# Designing a minibinder for a SocA-like Panacea domain protein

The target is a bacterial antitoxin SocA-like Panacea domain-containing protein.

Target sequence: MLTAKQVAEYFLTKADPEVGDEISNLKLQKLCYYAQGFSLALYDRPLFSGEIQAWMHGPVIPEIYHCYKENGSKGISAPEGLDFSSYDEDTRELLDEVFDVYGQFSAWKLRNMTHEEAPWIDAWDPDRGASVITHASLGKFFKGRLNG

Starting binder sequence: MDEDDETDPNFPLDDPANRALFERLAAQTLAQAERALGRPLTADEVRAVRRFVLRYLRRRRGRPNPRSHVIFFHAAGQYLDAEAEEARRRRGR

Computed backbone of the complex, before any changes:
Amino acid sequence: MLTAKQVAEYFLTKADPEVGDEISNLKLQKLCYYAQGFSLALYDRPLFSGEIQAWMHGPVIPEIYHCYKENGSKGISAPEGLDFSSYDEDTRELLDEVFDVYGQFSAWKLRNMTHEEAPWIDAWDPDRGASVITHASLGKFFKGRLNG
Amino acid sequence: MDEDDETDPNFPLDDPANRALFERLAAQTLAQAERALGRPLTADEVRAVRRFVLRYLRRRRGRPNPRSHVIFFHAAGQYLDAEAEEARRRRGR
């Protein structure tokens, strides 16, 4: 099982700014969210240990958000010198597929998609804020989408 | 499809094998999107899904992940559901 930061670093390293693959903090949150959801659906295990919370603009992993909040809305620079060869192949394939599929959407499109999904809808509480989106909620939703 | 699609260096559509793969994956994705939505797709939606499939194949250099059928098909449905809900919200529901 990875840390949330390891998942984020993988996505940031996949982005190629030469082809317009910029990843903002908002987009990074959604990519990590979808990666966790599909890991639970495909493998019945979390991809990473960090919790996911329902915020106004969709699911957020607070650990990752705070790591990159100084970037504001700008694209986050890829980390240098990281080696992912120790990640197992199923993990790299999942991360690559999530990036290649969901990375096509803008951050705002991803945000709007999550607002129509049960995990965010059921957890969002505007009076309390920051309610946890559980692994059970994610697993239920993403398994249902796989069987469609 | 425009002229850049025919000669894209990662997945050129002027190659008959690439075109056959694209058309097969696009047909599968369109069918899944219709099932997810419970209705036929509009012409604009068909074009959107086909563009989405083509961009995916470019990123994969013509080598779709075996699991892509599952994740990819649901992502296309999620995209179209979000577009329909946004349009309803703009009209005041």
């Amino acid at each position: 099982m990875l840390t949330a930061k390891q998942v984020a670093e993988y996505f940031l390293t996949k982005a190629d700014p030469e082809v317009g693959d910029e990843i903002s903090n908002l987009k990074l949150q959604k990519l990590c969210y979808y990666a966790q959801g599909f890991s639970l659906a495909l493998y019945d295990r979390p991809l990473f240990s960090g919790e996911i919370q329902a915020w106004m603009h969709g699911p957020v992993i607070p650990e990752i958000y705070h790591c990159y909040k100084e970037n504001g809305s700008k694209g986050i620079s890829a980390p240098e010198g990281l080696d992912f060869s120790s990640y197992d192949e199923d993990t790299r394939e999942l991360l690559d597929e999530v990036f290649d599929v969901y990375g096509q959407f803008s951050a705002w499109k991803l945000r709007n998609m999550t607002h129509e999904e049960a995990p965010w809808i059921d957890a969002w509480d505007p009076d309390r804020g920051a309610s946890v989106i559980t692994h059970a909620s994610l697993g239920k939703f993403f398994k249902g989408r796989l069987n469609g | 499809m425009d002229e850049d699609d025919e000669t894209d260096p990662n997945f050129p559509l002027d190659d008959p094998a690439n075109r056959a793969l694209f058309e097969r994956l696009a047909a599968q994705t369109l069918a899944q999107a219709e099932r997810a939505l419970g209705r036929p797709l509009t012409a604009d939606e068909v074009r959107a899904v086909r563009r989405f499939v083509l961009r995916y194949l470019r990123r994969r250099r013509g080598r779709p992940n075996p699991r892509s059928h599952v994740i990819f098909f649901h992502a296309a449905g999620q995209y179209l559901d979000a577009e329909a809900e946004e349009a309803r919200r703009r009209r005041g529901r």

Every structure and outcome here is a computed prediction, not a laboratory measurement.

## The loop between binder helices 3 and 4

Q: In the starting binder, loop residue Ser68 rests against the target's Glu97. For binding to the target, is Ser68Tyr an upgrade or a downgrade?

A: A predicted upgrade. Tyr68 lies against target residues Leu42, Glu93, Leu94 and Glu97, and hydrogen-bonds to Tyr43 and the backbone of Asp90. Its ring probably covers nonpolar surface that serine cannot reach, while its hydroxyl finds polar partners. This variant becomes the parent sequence, the best design so far and the basis for comparison.

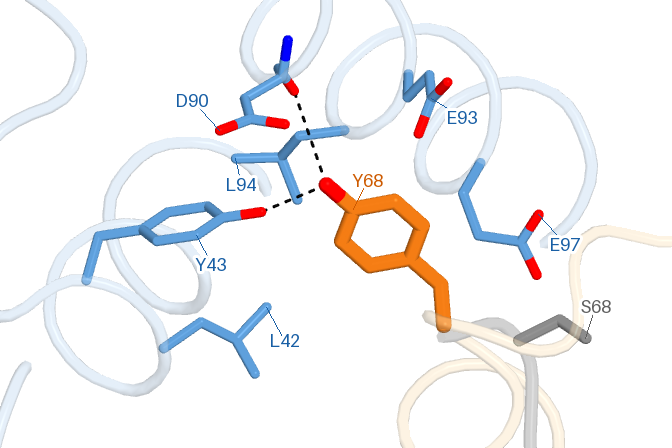
Ser68Tyr, with the old side chain gray, the new one orange, and target residues including Leu42, Tyr43 and Asp90 blue. These views use one predicted model apiece and draw its polar contacts as dashes; the text follows the consensus of the predictions, so the two can differ.

Q: Next door, binder Arg67 forms salt bridges with target Asp90 and Glu93. Does binding rise after Arg67His?

A: No, predicted binding stays flat. His67 makes no lasting contact with the target, and binder Arg59 loses its hydrogen bond to the backbone of target Gly103. The two salt bridges seem to add little, perhaps because water competes for these charges. Arg67 stays.

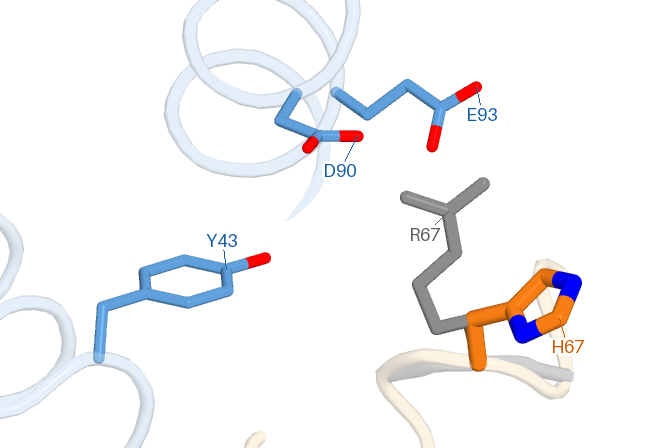
Arg67His beside target Tyr43, Asp90 and Glu93.

## Helix 3 and the adjoining loop

Q: Phe52, on binder helix 3, leans on target Gln104 and Phe105, and its backbone hydrogen-bonds to Gln104. Does Phe52Thr improve binding, or is it a liability?

A: It is a predicted liability. Thr52 only grazes those two residues, and new contacts from binder helix 4 to target Met113, Glu116 and Glu117 do not compensate. Threonine is probably too small and polar to cover this patch, and the mutation is dropped.

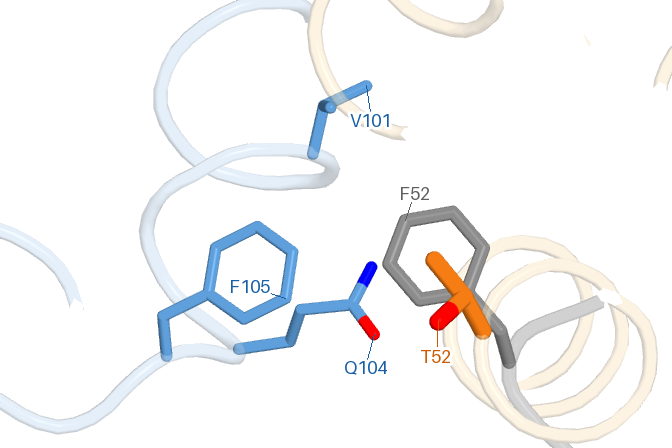
Phe52Thr with target Val101, Gln104 and Phe105.

Q: One turn along, binder Tyr56 hydrogen-bonds to target Glu97 and sits against Glu97, Asp100 and Val101. Does Tyr56Lys make the binder–target association less stable?

A: Yes, the modelled association becomes less stable. The variant cannot be placed reliably on the target, so its contacts offer no explanation. A flexible lysine may be a poor substitute for a ring bearing a polar group, even beside acidic residues. Tyr56 stays.

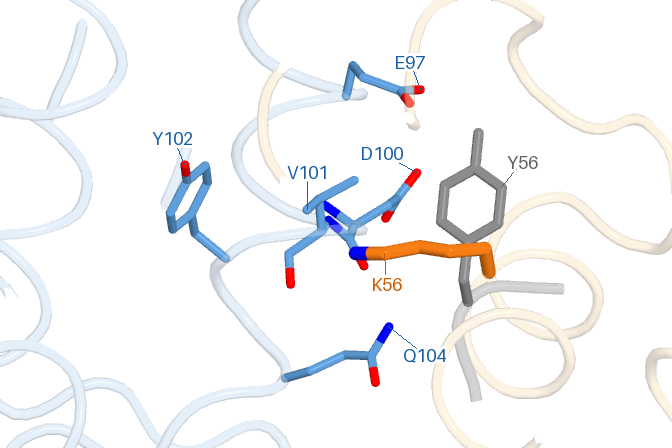
Tyr56Lys laid onto the pose of the parent sequence, near target Glu97, Asp100 and Val101.

Q: At the same site facing target Glu97, Asp100 and Val101, would Tyr56His hurt how this binder sticks?

A: No, it is predicted to have no real effect. His56 only brushes Glu97 and Val101. Nearby hydrogen bonds shift: binder Arg55 gains one to target Gln104 as binder Phe52 loses its own, and binder Arg59 switches from the target backbone at Gly103 to that at Asp100. These adjustments may offset the smaller ring. The parent sequence is unchanged.

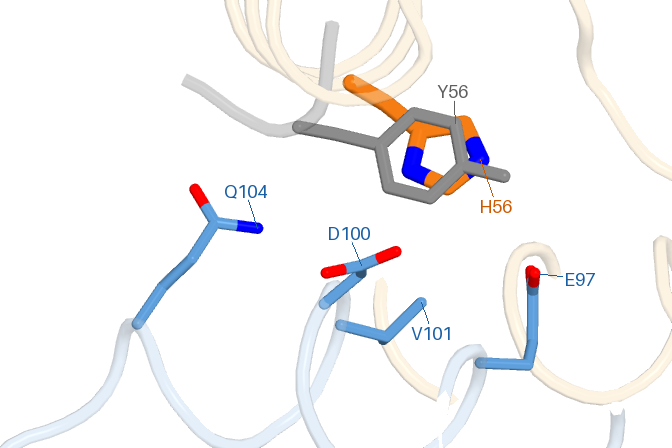
Tyr56His with target Glu97, Asp100, Val101 and Gln104.

Q: Arg60, further along binder helix 3, lies against target Asp100 and forms a salt bridge with it. Is Arg60His an upgrade or a downgrade?

A: A computed downgrade. His60 still touches Asp100 and hydrogen-bonds to target Glu97, but the salt bridge is gone, as is a hydrogen bond from binder Gln78 to target Tyr102. Histidine is mostly uncharged at neutral pH, which likely suits this acidic patch less well. Arg60 is kept.

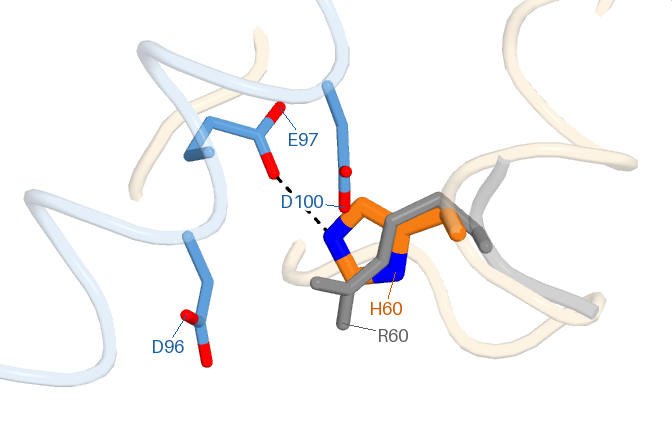
Arg60His facing target Asp96, Glu97 and Asp100.

Q: Arg60Tyr replaces the same partner of target Asp100 with a larger ring. Does binding rise?

A: No, predicted binding falls sharply. No dependable binding arrangement emerges, so the new contacts are unknown. Losing the positive charge while adding rigid bulk is a plausible cause. The mutation is discarded.

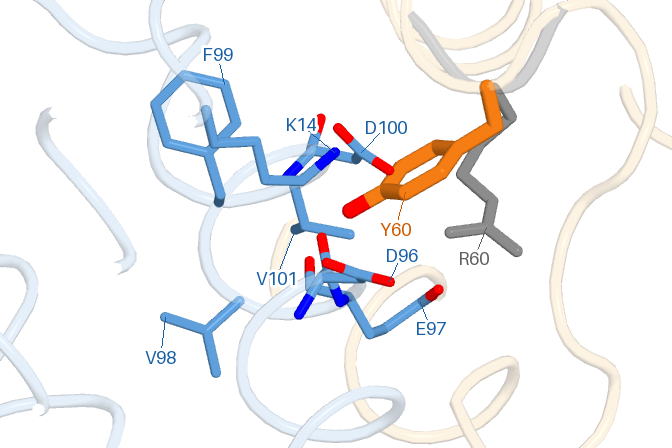
Arg60Tyr laid onto the pose of the parent sequence, near target Lys14 and Asp96 through Val101.

Q: In the loop after helix 3, binder Asn65 hydrogen-bonds to target Glu93. Does Asn65His improve binding, or is it a liability?

A: The prediction makes it a liability. His65 touches target Glu93 and Glu97 without that hydrogen bond. Binder Arg67 also loses its salt bridge to target Asp90, and binder Arg59 loses contacts with target Gly103 and Gln104. The compact asparagine may help seat the loop, and it stays.

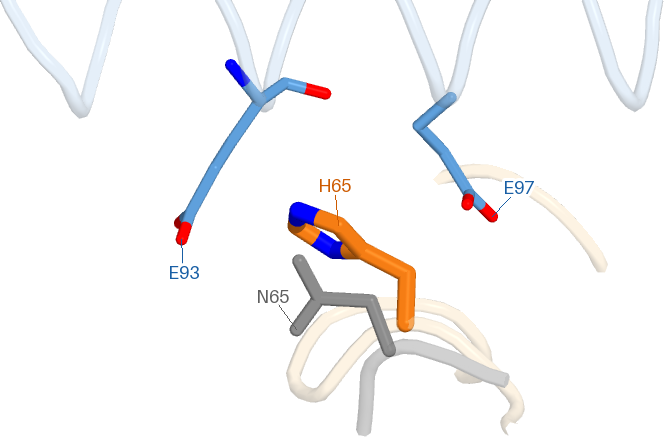
Asn65His next to target Glu93 and Glu97.

Q: Back on helix 3, binder Phe52 contacts target Gln104 and Phe105. Does Phe52Ile make the association less stable?

A: No, the association is predicted to become far more stable. Ile52 keeps the backbone hydrogen bond to Gln104 and the contact with Phe105. On helix 4, binder Ile71 reaches target Leu42, binder His74 reaches target Phe141, and binder Gln78 trades packing against target Met113 for Glu117. Isoleucine is branched like threonine but larger and wholly nonpolar, so it may cover the patch while letting the helices settle better than phenylalanine does. Phe52Ile joins the parent sequence.

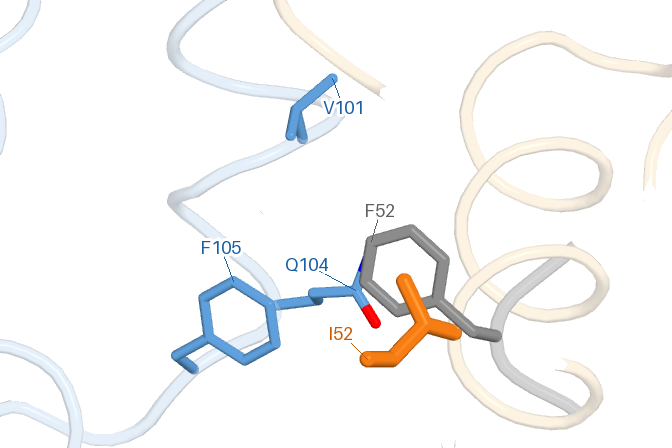
Phe52Ile with target Val101, Gln104 and Phe105.

Q: With Ile52 in place, binder Arg60 still pairs with target Asp100. Would Arg60Leu hurt how the binder sticks?

A: Yes, it is predicted to hurt badly. Leu60 touches Asp100 but cannot form a salt bridge. Binder Ile52 and Arg59 each lose a hydrogen bond, and binder Tyr56 loses contact with Asp100. The charge pair may therefore help hold much of helix 3 in position. Arg60 remains.

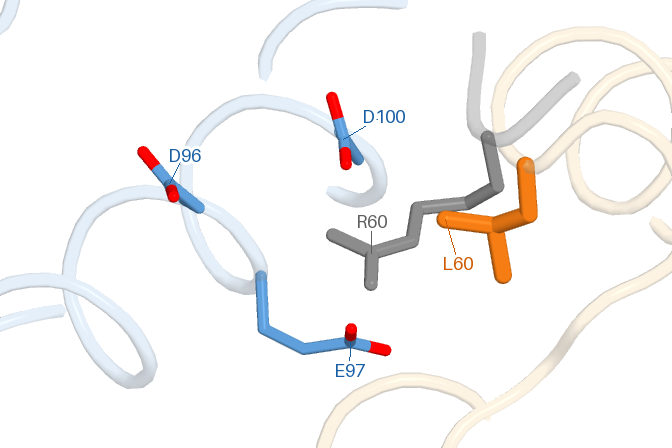
Arg60Leu facing target Asp96, Glu97 and Asp100.

## Helix 4 and its neighbours on helix 3

Q: Asp81, on binder helix 4, forms a salt bridge with target Arg145. Is Asp81Ser an upgrade or a downgrade?

A: Neither; the prediction is a sideways move. Ser81 gives up the bridge and only skims target Glu116, while binder Ile71 and His74 lose their respective contacts with target Leu42 and Phe141. This bridge appears dispensable, but with nothing gained the parent sequence stands.

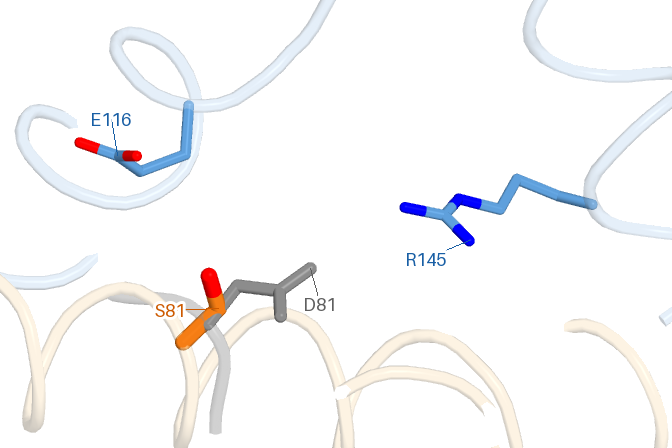
Asp81Ser near target Glu116 and Arg145.

Q: A turn further on, binder Glu85 touches target Glu116, bringing two negative charges together. Does binding rise after Glu85Ser?

A: No, computed binding stays level. Ser85 touches and hydrogen-bonds to Glu116, and binder Glu86 gains contact with target Asn112. The original repulsion may be mild, perhaps screened by water. Glu85 is retained.

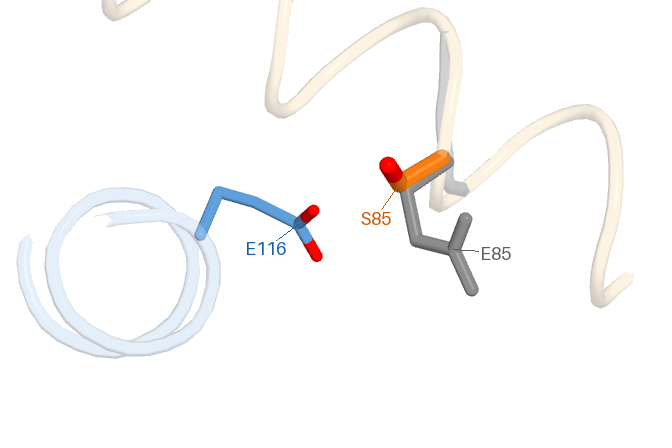
Glu85Ser beside target Glu116.

Q: On helix 3, binder Tyr56 still hydrogen-bonds to target Glu97 and rests on Glu97, Asp100 and Val101. Does Tyr56Phe improve binding, or is it a liability?

A: It is predicted to be a severe liability. The variant's placement is too uncertain to read contacts from. Since only the hydroxyl is removed, and histidine is tolerated here, the site probably favors a ring with a polar group beside the target's acids. Tyr56 stays.

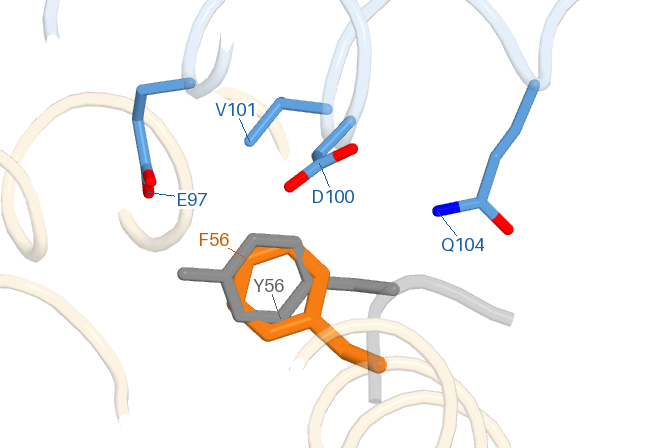
Tyr56Phe laid onto the pose of the parent sequence, near target Glu97, Asp100 and Val101.

Q: Phe72, early in binder helix 4, presses against target Val101. Does Phe72Leu make the association less stable?

A: No, the modelled association becomes more stable. Leu72 keeps the Val101 contact. Binder Ile71 exchanges target Leu42 for Tyr102, and binder Arg59 hydrogen-bonds to the target backbone at Phe99 and Asp100 instead of Gly103. The smaller hydrophobic side chain may give its neighbours room to fit better. Phe72Leu is carried into the parent sequence.

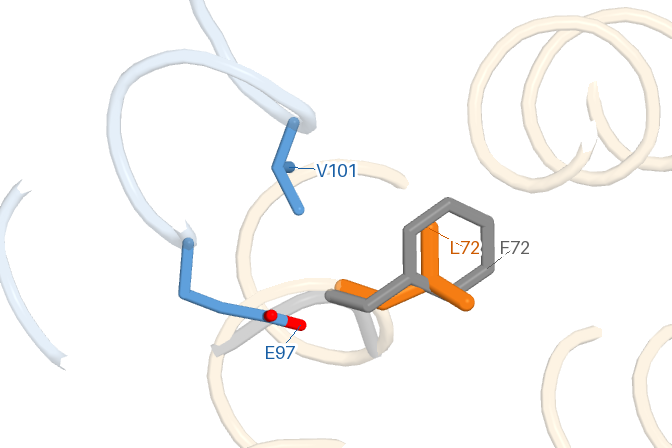
Phe72Leu with target Glu97 and Val101.

Q: Binder Glu85 remains against the like charge of target Glu116. Would Glu85Gln hurt how the binder sticks?

A: No real effect is expected. Gln85 keeps the contact without the negative charge. As with serine, relieving the repulsion brings no clear gain, which suggests that it costs little. The mutation is not kept.

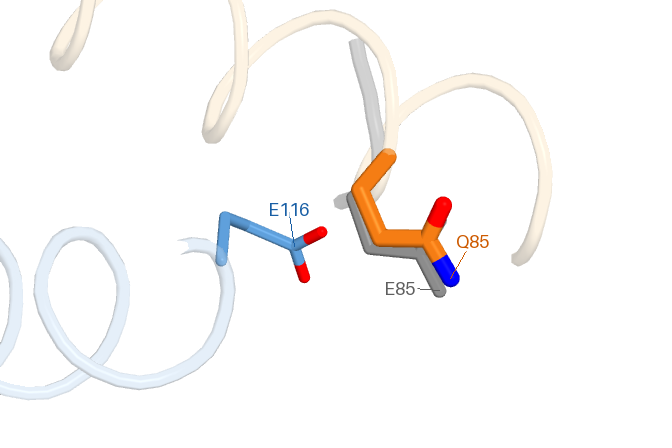
Glu85Gln beside target Glu116.

Q: On helix 3, binder Arg60 continues to touch target Asp100 and form a salt bridge with it. Is Arg60Lys an upgrade or a downgrade?

A: Neither; predicted binding is about the same. Lys60 forms salt bridges with both target Glu97 and Asp100. Binder Tyr68 gains a hydrogen bond to target Glu93, while binder Arg59 loses its two bonds to the target backbone and its contact with Gly103. Set beside histidine, tyrosine and leucine, this points to positive charge as the main need at position 60. The parent sequence keeps arginine.

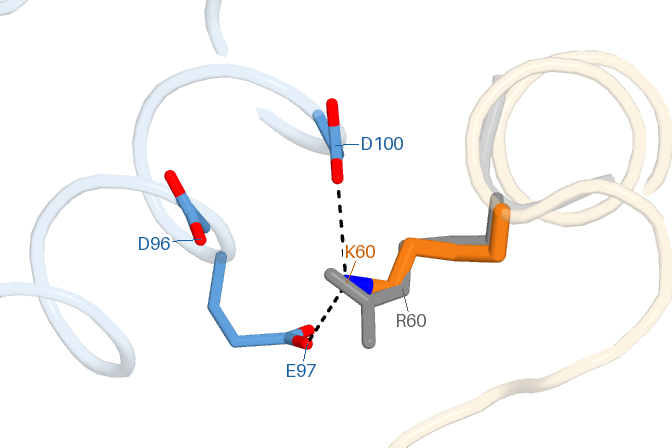
Arg60Lys facing target Asp96, Glu97 and Asp100.

Q: Gln78, midway along binder helix 4, touches and hydrogen-bonds to target Glu117. Does binding rise after Gln78Arg?

A: No, it stays flat in the prediction. Arg78 forms a salt bridge with Glu117, hydrogen-bonds to the backbone of target Glu116 and contacts target Phe141. Binder His74 also gains a hydrogen bond to target Tyr102. However, the new charge lies close to target Arg145, and that repulsion may cancel the gains. Gln78 stays.

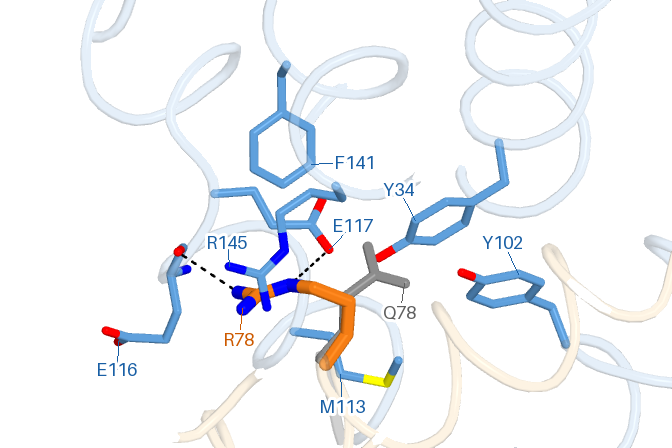
Gln78Arg among target residues including Glu116, Glu117, Phe141 and Arg145.

Q: Binder Asp81 still holds its salt bridge to target Arg145. Does Asp81Gln improve binding, or is it a liability?

A: Neither; it is computed to be neutral. Gln81 hydrogen-bonds to Arg145 in place of the bridge. Together with the serine trial, this suggests that position 81 does not need a charge. The parent sequence is unchanged.

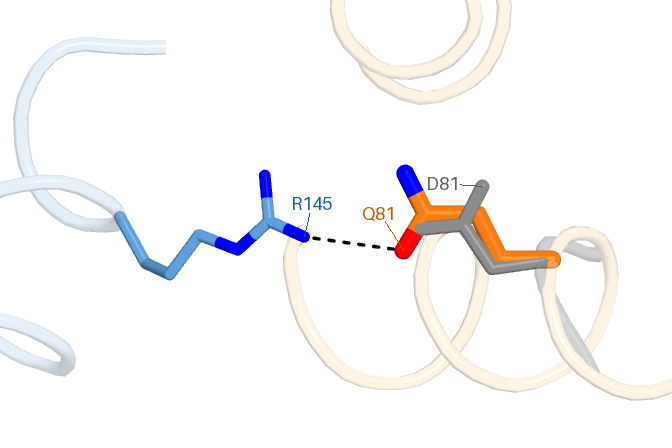
Asp81Gln next to target Arg145.

## The whole interface

The best design overall is Phe52Ile+Ser68Tyr+Phe72Leu, which is predicted to bind far better than the starting binder.

Final sequence: MDEDDETDPNFPLDDPANRALFERLAAQTLAQAERALGRPLTADEVRAVRRIVLRYLRRRRGRPNPRYHVILFHAAGQYLDAEAEEARRRRGR

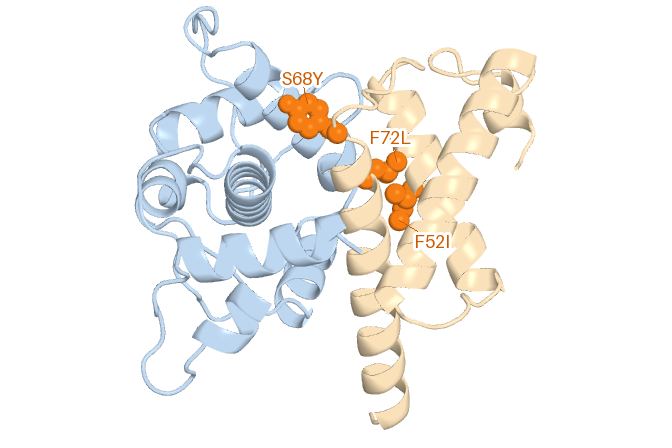
The final complex, with the target pale blue, the binder pale orange and the side chains of Phe52Ile+Ser68Tyr+Phe72Leu as orange spheres.

The predictions favor a binder that covers the target's nonpolar surface around Leu42, Leu94, Val101 and Phe105 while offering polar partners to Glu97 and Asp100. Side-chain size has to suit each site. At binder position 68, tyrosine does better than serine, whereas isoleucine at 52 and leucine at 72 both do better than the larger phenylalanine.

Facing the target's acids, the predictions favor a ring with a polar group at binder position 56 (tyrosine or histidine), a positive charge at 60 (arginine or lysine), and asparagine over histidine at 65. Binder Arg59, Ile71, His74 and Tyr79 also line the modelled interface, and binder Glu83 and Glu86 pair with target Lys109, though no trial tests these positions directly.

The mutations tried at binder positions 67, 78, 81 and 85 change predicted binding little, so a visible charge pair does not necessarily matter. The choices to avoid, according to the predictions, are a small polar residue such as threonine at 52, lysine or phenylalanine at 56, histidine at 65, and an uncharged side chain at 60.